Redesigning a minibinder against a ribonuclease P protein

The binder covered a strand of the ribonuclease P protein component from Alphaproteobacteria, the loop leading into it and parts of the neighbouring helices. On this surface, exposed tryptophan and isoleucine side chains lay among mostly basic residues. All structures and outcomes were computed, so any change in binding described here is a prediction and was never measured.

Target sequence: MCSTLGDKNQSISSLKNRADFLRLNKSGKKWIAKNLIIQADEGTGEGRLRYGITVTKKTYKSAVKRNRIKRRLRALANDILKNKAIKNKDYVLIGRPSTLDAPYQTLEKDLIWCLKRMECHA

Starting binder, 69 residues: SNYEQEELLKELREQVKLHKEIGSSDEQIKRFIRNFKIDPILRKAALKMFEEGMSPDEIFKKLKKKYLQ

Structure prediction before any mutation:
């Protein structure tokens, strides 16, 4: 019924609340790849995958560079989390300095590797 | 196999080093080890050795020698 169409159209959404980012930082699984870090935790039980992106000033003081990393990680989430990550979980993708210029295929391999190691690969 | 478990120990070693590099607390690193997908005997021993203050390199060497040779 409408849930099937809704699932296809809204299978992925953003984390908005600071509390959710803090929860994942404190209690979530964390894996560190060469070109990114990912956190994961249980979601709300609604079957929805939610994700957030964090790039701190420790990584780059330049907002231009941080925004470039955010764009690359957002693309990565849409390409990989949407299609290959377990649903009903919350994820945070965290930029590392090398996220800025690493080949996109390498970012894909890093994220898939992390998902497999965290037992979050669908 | 012992080969697969040794490769997983190398990953564990690298991950603990990376967690320390980015400033993770000892509690965060212990949580990571408890959830690391490796033989349960090795995981339990690695956690204990970390709690005792062993470095990632020392843990790797000791577990490889004791359990994988």
């Amino acid at each position: 019924m409408c849930s099937t169409l809704g699932d296809k159209n809204q299978s992925i959404s953003s984390l908005k609340n600071r509390a959710d980012f803090l929860r994942l930082n404190k209690s979530g699984k964390k894996w560190i790849a060469k070109n990114l870090i990912i956190q994961a935790d249980e979601g709300t039980g609604e079957g929805r995958l939610r994700y957030g992106i964090t790039v701190t000033k420790k990584t780059y003081k330049s907002a231009v560079k941080r925004n470039r990393i955010k764009r690359r990680l957002r693309a990565l989430a849409n390409d990989i989390l949407k299609n290959k990550a377990i649903k009903n979980k919350d994820y945070v993708l965290i930029g590392r300095p090398s996220t800025l210029d690493a080949p996109y295929q390498t970012l894909e391999k890093d994220l898939i590797w992390c998902l497999k190691r965290m037992e979050c690969h669908a | 196999s012992n080969y697969e478990q040794e490769e997983l120990l190398k990953e564990l070693r690298e991950q603990v080093k990376l967690h320390k590099e980015i400033g993770s607390s000892d509690e965060q690193i212990k949580r990571f080890i408890r959830n690391f997908k490796i033989d349960p005997i090795l995981r339990k021993a690695a956690l204990k050795m970390f709690e005792e203050g062993m470095s990632p390199d020392e843990i790797f060497k000791k577990l490889k020698k004791k359990y994988l040779q």

At the outset, binder Gln15, Leu18, His19 and Ile22, all in helix 1, gathered around target Ile32, while binder Gln15, Phe32 and Phe36 rested against target Trp31. From helix 2, binder Gln28 and Arg31 hydrogen-bonded to the backbone of target Asn25 and Lys26. Salt bridges joined binder Glu11 to target Arg117 and binder Lys37 to target Glu119. Each round made substitutions in the parent sequence, meaning the best binder so far, and was judged against it.

Round 1 made F32D in helix 2, and the variant came out behind in the prediction. Binder Phe32 had lain against target Trp31, whereas with aspartate no reliable binding arrangement emerged. A small, charged side chain was probably a poor partner for the broad indole ring. The starting binder remained the parent.

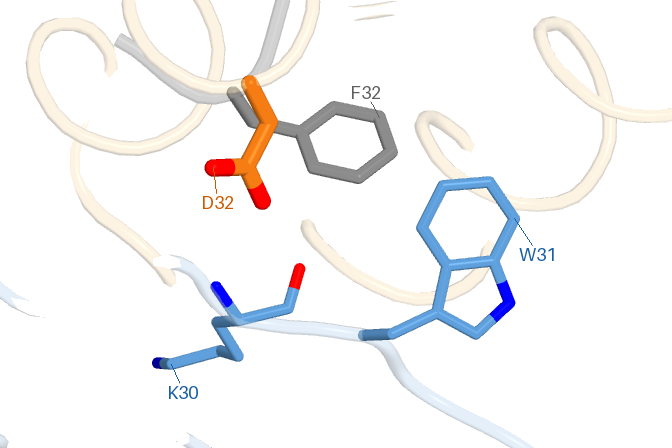
F32D near target Lys30 and Trp31, with the old side chain in gray, the new one in orange and target residues in blue. These views use one predicted model apiece and draw its polar contacts as dashes; the text follows the consensus of the predictions, so the two can differ.

In round 2, I22V in helix 1 outperformed the parent in silico. Valine, one methylene smaller, kept isoleucine's contact with target Ile32. Elsewhere, binder Glu11 came to rest on target Trp31 and binder Ser24 gained a hydrogen bond to target Lys30, suggesting that the smaller residue let the helix settle more closely. I22V was carried forward.

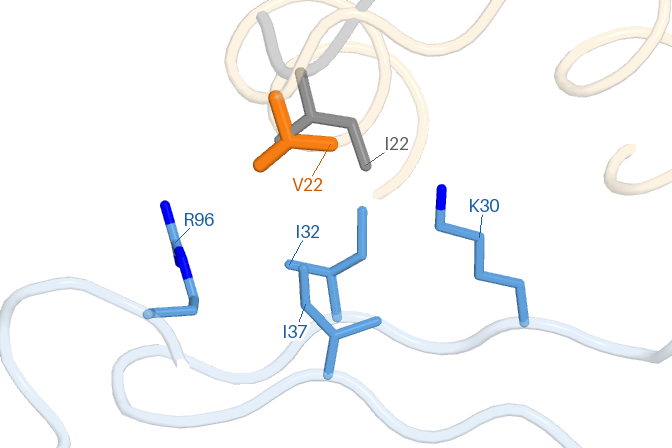
I22V with target Lys30, Ile32, Ile37 and Arg96.

Round 3 tried E21Q, also in helix 1, and finished level with the parent in the prediction. Binder Glu21 had formed a salt bridge with target Arg96, which the neutral glutamine only grazed, and binder Lys37 stopped packing against target Glu119. The bridge to Arg96 apparently contributed little, as is common for exposed ion pairs. Glu21 stayed.

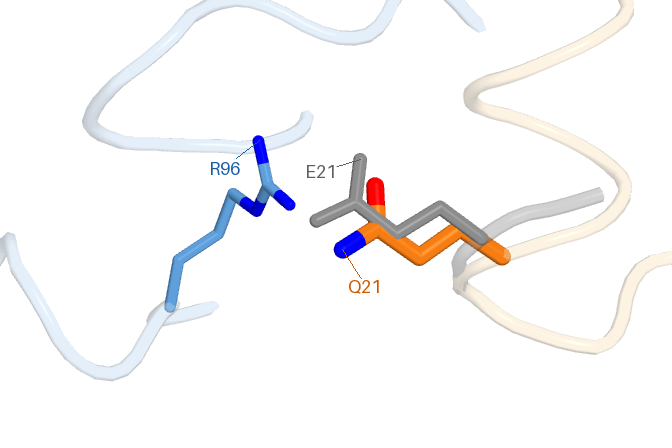
E21Q beside target Arg96.

F36I, in the loop after helix 2, came out far ahead in the prediction in round 4. Binder Phe36 had leaned on target Trp31, yet isoleucine made no consistent contact with the target, and the packing of binder Lys37 on target Glu119 was lost too. The contacts did not explain the gain, though removing a bulky ring may have eased crowding around the tryptophan. This variant became the parent sequence.

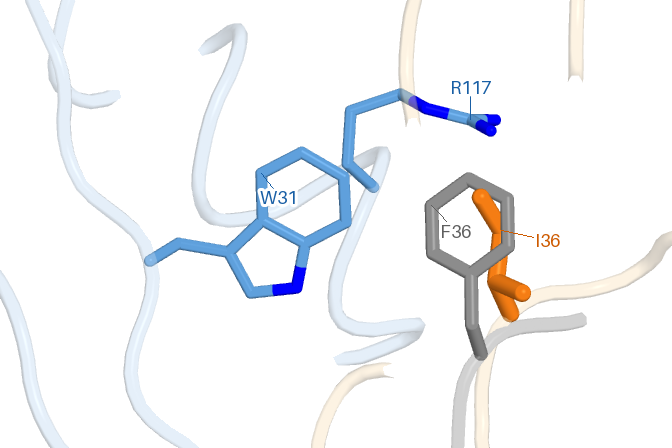
F36I with target Trp31 and Arg117.

Round 5 placed S24D in the loop between helices 1 and 2, and it underperformed in silico. Serine's hydrogen bond to target Lys30 became a salt bridge. However, binder His19 lost both its packing on that lysine and its hydrogen bond to the lysine's backbone, and binder Val22 parted from target Ile32. In this setting, the new charge pair seemed to cost more than it supplied, and the parent was kept.

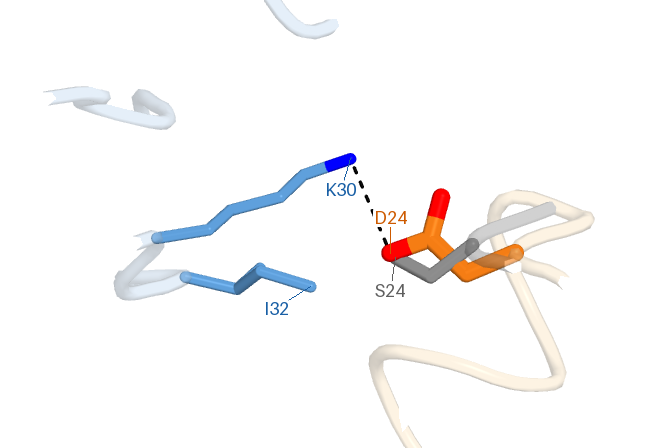
S24D with target Lys30 and Ile32.

With K37R in round 6, the prediction was essentially unchanged. Arginine at this binder loop position preserved lysine's salt bridge to target Glu119 and added packing against it. Either basic side chain appeared to serve, and Lys37 was retained.

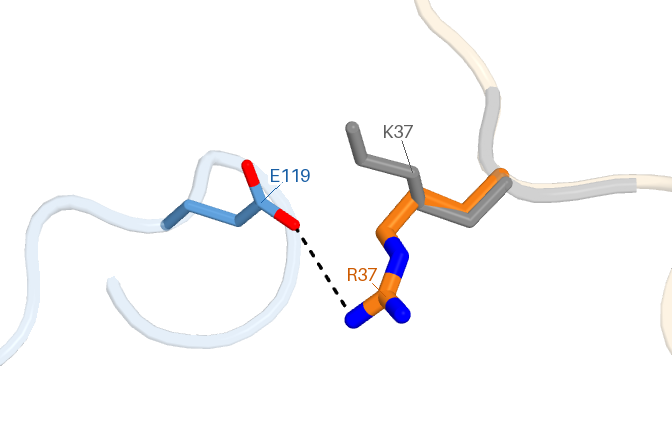
K37R beside target Glu119.

Round 7 introduced L18V in helix 1 and fell far behind in the prediction. Valine still touched target Ile32, as leucine had, and binder Lys37 regained its packing on target Glu119, so the contacts alone gave no reason for the drop. Valine is shorter and less suited to a helix, and may have covered the isoleucine less fully. Leu18 was kept.

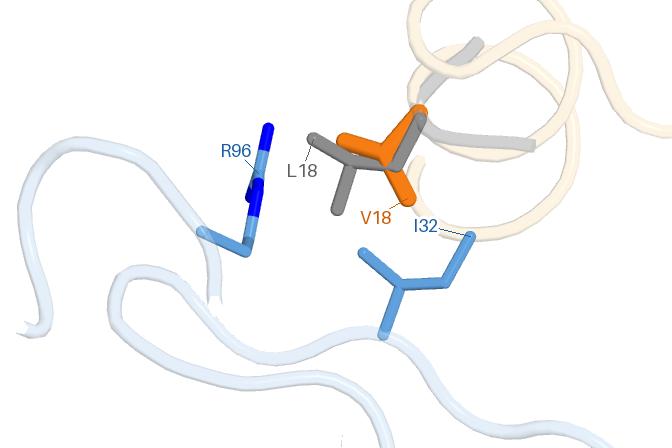
L18V with target Ile32 and Arg96.

In round 8, E11D in helix 1 underperformed badly in silico. Aspartate kept glutamate's contact with target Trp31 and its salt bridge to target Arg117, and also packed on that arginine. Binder Ile36 and Lys37 gained packing on target Trp31 and Glu119, respectively. Farther along helix 1, though, binder His19 lost its hydrogen bond to the target Lys30 backbone, and binder Val22 left target Ile32 and Ile37. Holding the bridge with a shorter side chain may have pulled the helix out of position. The substitution was dropped.

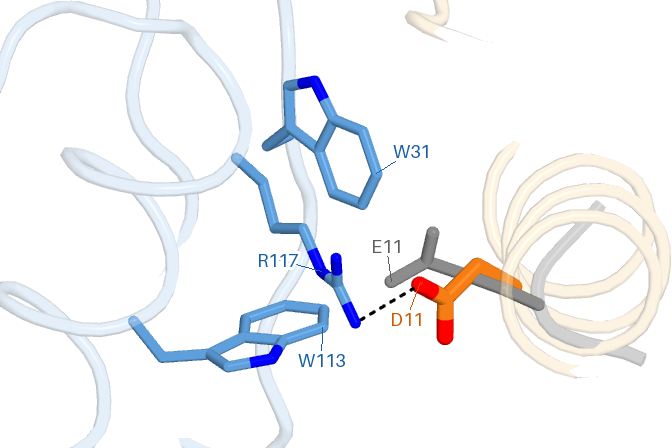
E11D with target Trp31, Trp113 and Arg117.

Q15N followed in round 9 and came out well behind the parent in the prediction. From helix 1, binder Gln15 had packed on target Trp31 and hydrogen-bonded to the backbone of target Ile32. With asparagine, the binder could not be placed with confidence. The same amide on a shorter stem probably could not reach the strand, and glutamine stayed.

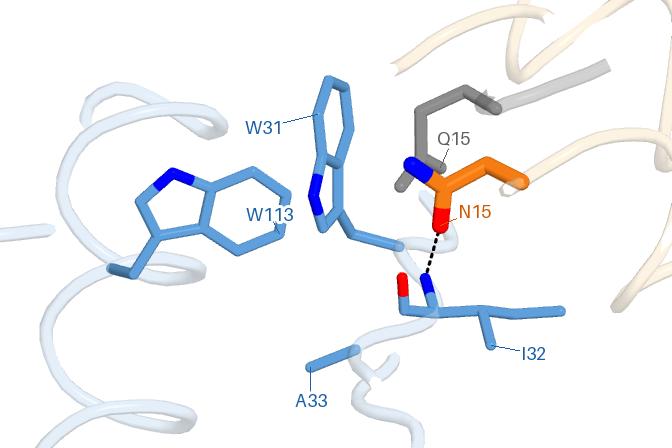
Q15N with target Trp31, Ile32, Ala33 and Trp113.

Round 10 combined E11R, F32D and K37L, which together underperformed by a wide margin in silico. The parent had used these positions to pack on target Trp31 and to pair with target Arg117 and Glu119, but the variant had no dependable bound structure. F32D had already done poorly alone, and arginine at binder position 11 might have repelled target Arg117, although the effects could not be separated. None was adopted.

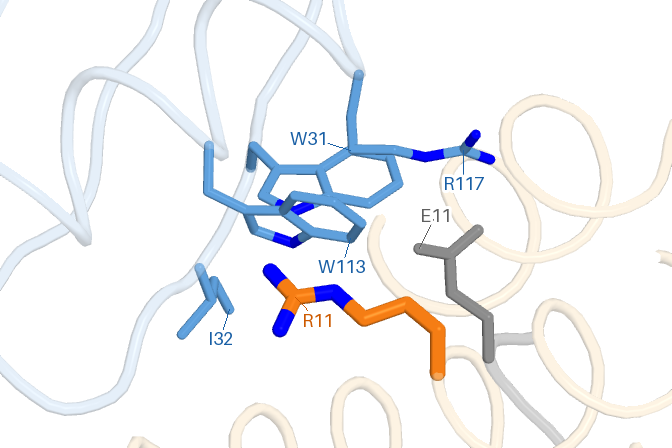
E11R with target Trp31, Ile32, Trp113 and Arg117.

In round 11, H19D in helix 1 left the design far behind in the prediction. Binder His19 had lain against target Lys30 and Ile32 while hydrogen-bonding to the Lys30 backbone. The aspartate variant settled into no clear arrangement. Even beside a lysine, a negative charge apparently could not replace a ring that offered both packing surface and a hydrogen-bond donor. His19 remained.

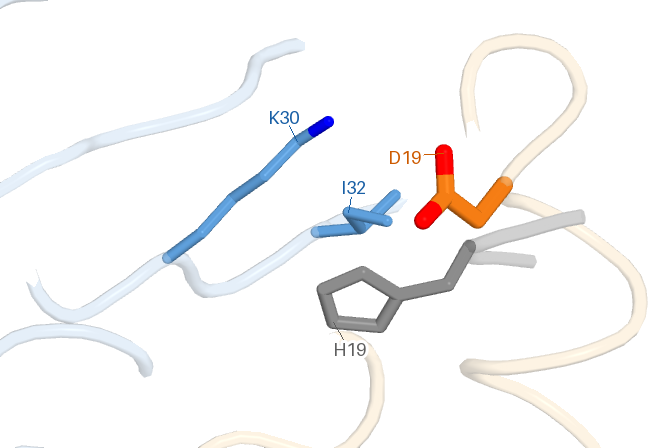
H19D with target Lys30 and Ile32.

Round 12 brought together E21Y, Q28S and R31Q, and the variant strongly underperformed in silico. In the parent, binder Glu21 paired with target Arg96, binder Gln28 hydrogen-bonded to target Asn25, and binder Arg31 touched target Ser27 and bonded to the backbone of target Lys26 and Gly28. The variant's placement was too uncertain to show what survived. Altering so many polar contacts at once may have been too much, but no single substitution could be blamed. The parent stood.

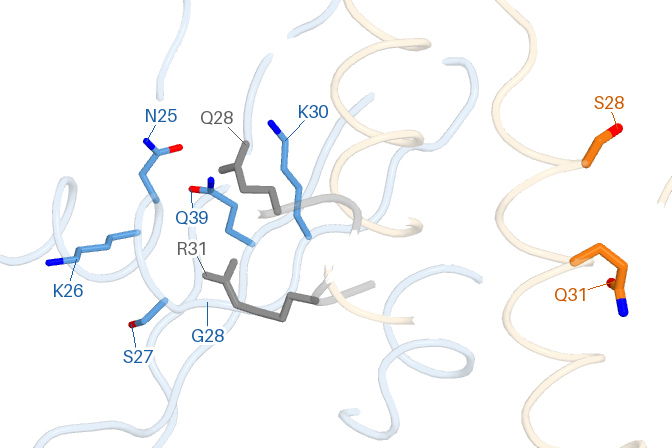
R31Q and Q28S, with the variant laid onto the earlier design's pose, near target Asn25, Lys26, Ser27, Gly28, Lys30 and Gln39.

Q5E, H19M and R31K, made together in round 13, came out a long way behind in the prediction. Binder position 5, in helix 1, had no lasting target contact before or after. Binder Met19 still packed on target Lys30 and Ile32 but lacked histidine's backbone hydrogen bond. Binder Lys31 stayed against target Ser27 and bonded to its backbone in place of those of Lys26 and Gly28, while binder Val22 lost target Ile32. The missing histidine bond was a plausible cause, though it was not isolated, and the set was discarded.

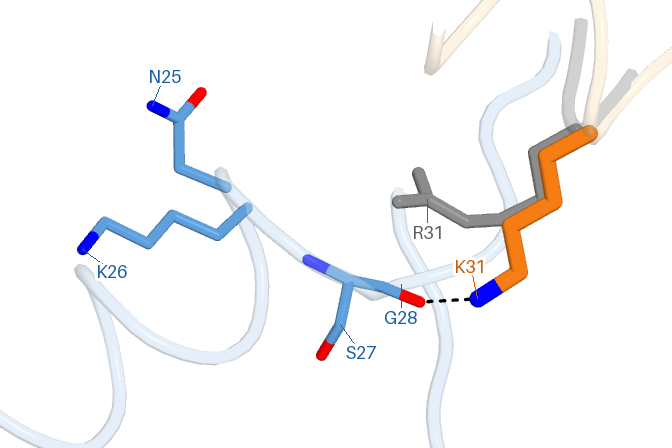
R31K with target Asn25, Lys26, Ser27 and Gly28.

Round 14 tested R31L in helix 2, which performed about as well as the parent in silico. Leucine kept the contact with target Ser27 but gave up arginine's hydrogen bonds to the backbone of target Lys26 and Gly28, and binder Lys37 gained packing on target Glu119. Those hydrogen bonds therefore looked dispensable. The parent sequence did not change.

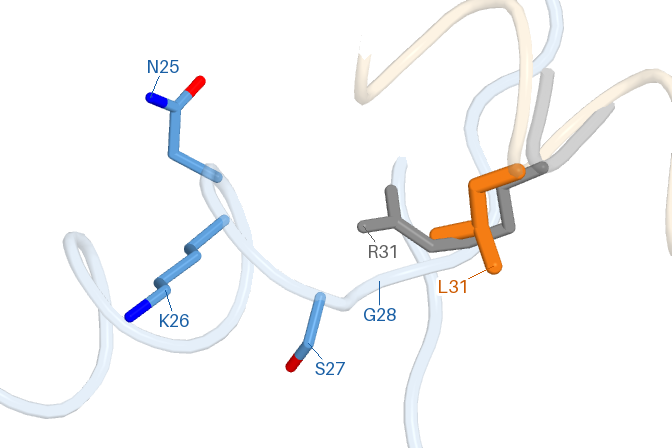
R31L with target Asn25, Lys26, Ser27 and Gly28.

At the same position, R31D came out far behind in the prediction in round 15. Aspartate held no stable target contact, and binder Gln28 lost a hydrogen bond to target Asn25, although binder Lys37 again packed on target Glu119. Since leucine had been tolerated, the likely problem was a carboxylate facing the backbone carbonyl oxygens of the target loop. It was not carried forward.

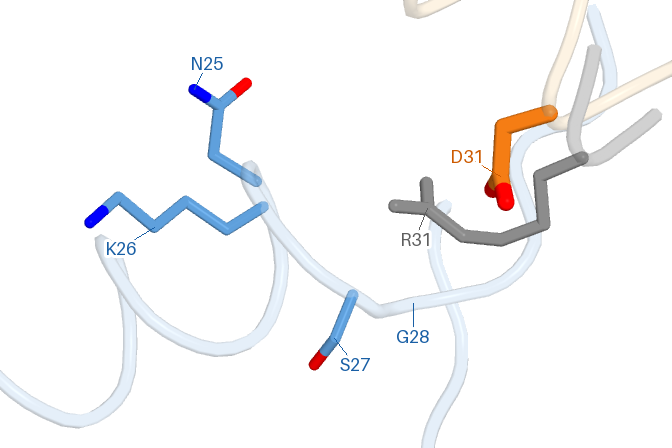
R31D with target Asn25, Lys26, Ser27 and Gly28.

Round 16 combined E11L, S24D and R31A, and the variant outperformed the parent in silico. Binder Leu11 exchanged glutamate's Trp31 contact and Arg117 salt bridge for packing on target Trp113 and Arg117, whose ring and long aliphatic stem suit a nonpolar partner. Binder Asp24 formed a salt bridge with target Lys30, this time without dislodging binder His19. Binder Ala31 only brushed the target loop that arginine had bonded to.

Nearby, binder Asn35 came against target Gly28 and binder Ile36 against target Trp31, perhaps because alanine allowed a closer approach. Binder Val22 lost target Ile37, and binder Lys37 traded its salt bridge with target Glu119 for packing. The gain belonged to the combination, particularly as S24D alone had been unfavorable, and all three substitutions entered the parent sequence.

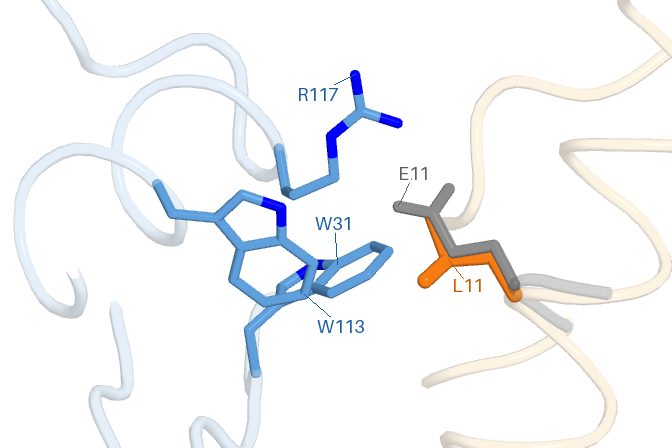
E11L with target Trp31, Trp113 and Arg117.

In round 17, F32L in helix 2 underperformed the new parent by a large margin in silico. Leucine still touched target Trp31, but binder Asn35 lost its contact with target Gly28. Being nonpolar was apparently not enough, and phenylalanine's flat ring may have fitted the tryptophan better. Phe32 was kept.

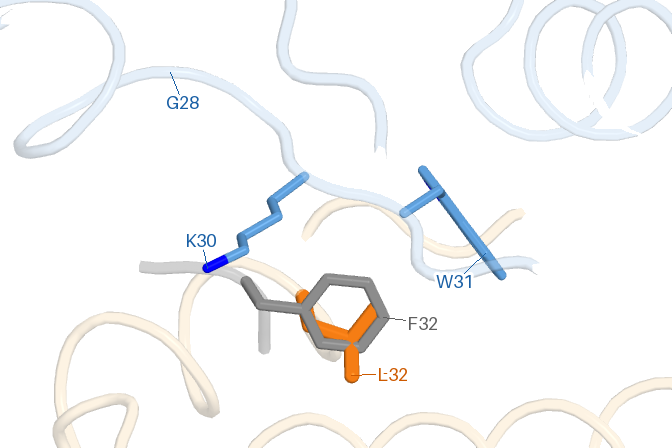
F32L with target Gly28, Lys30 and Trp31.

Round 18 tried F32Y, which came out far behind in the prediction. Where binder Phe32 had packed on target Trp31, tyrosine yielded no trustworthy complex. The added hydroxyl may have lacked either room or a hydrogen-bonding partner, and the parent was retained.

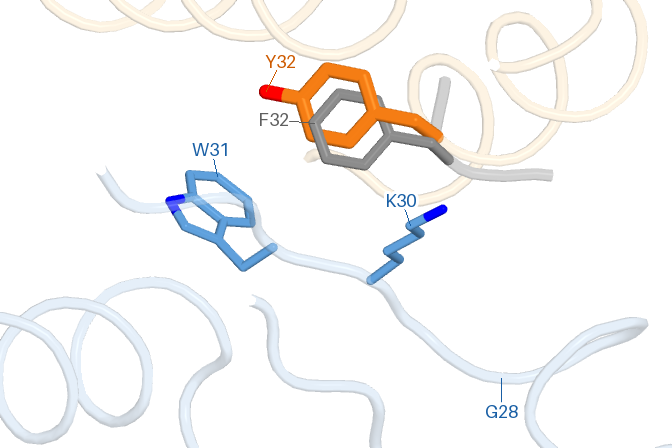
F32Y with target Gly28, Lys30 and Trp31.

The best design overall was the one from round 16, carrying E11L, I22V, S24D, R31A and F36I. It came out far ahead of the starting binder in the prediction, with a confidently modelled interface.

Final sequence: SNYEQEELLKLLREQVKLHKEVGDSDEQIKAFIRNIKIDPILRKAALKMFEEGMSPDEIFKKLKKKYLQ

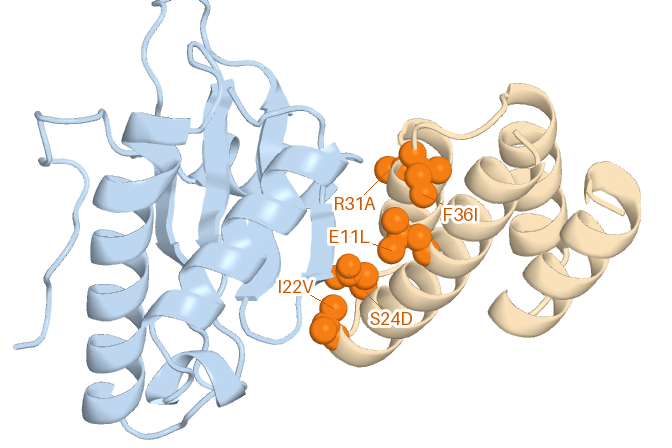
The whole final complex, with the target in pale blue, the binder in pale orange and the side chains that differ from the start as orange spheres.

Taken together, the predictions favored a binder that closely covered the target strand at Lys30, Trp31 and Ile32. They favored glutamine at binder position 15 and histidine at 19, both hydrogen-bonding to that strand's backbone, along with leucine at 18 against target Ile32 and phenylalanine at 32 against target Trp31. Smaller nonpolar residues were preferred at binder positions 22 and 36, where valine and isoleucine each helped on their own. Leucine at 11 against target Trp113 and Arg117, aspartate at 24 beside target Lys30 and alanine at 31 were favored as a set. The salt bridges to target Arg96, Arg117 and Glu119 appeared optional.

The predictions argued against shortening binder Gln15 or Leu18, and against exchanging Phe32 for aspartate, leucine or even tyrosine. Although this target surface was largely basic, aspartate introduced alone at binder position 11, 19, 24, 31 or 32 was unfavorable every time, so close fit to the strand appeared to matter more than matching its charge.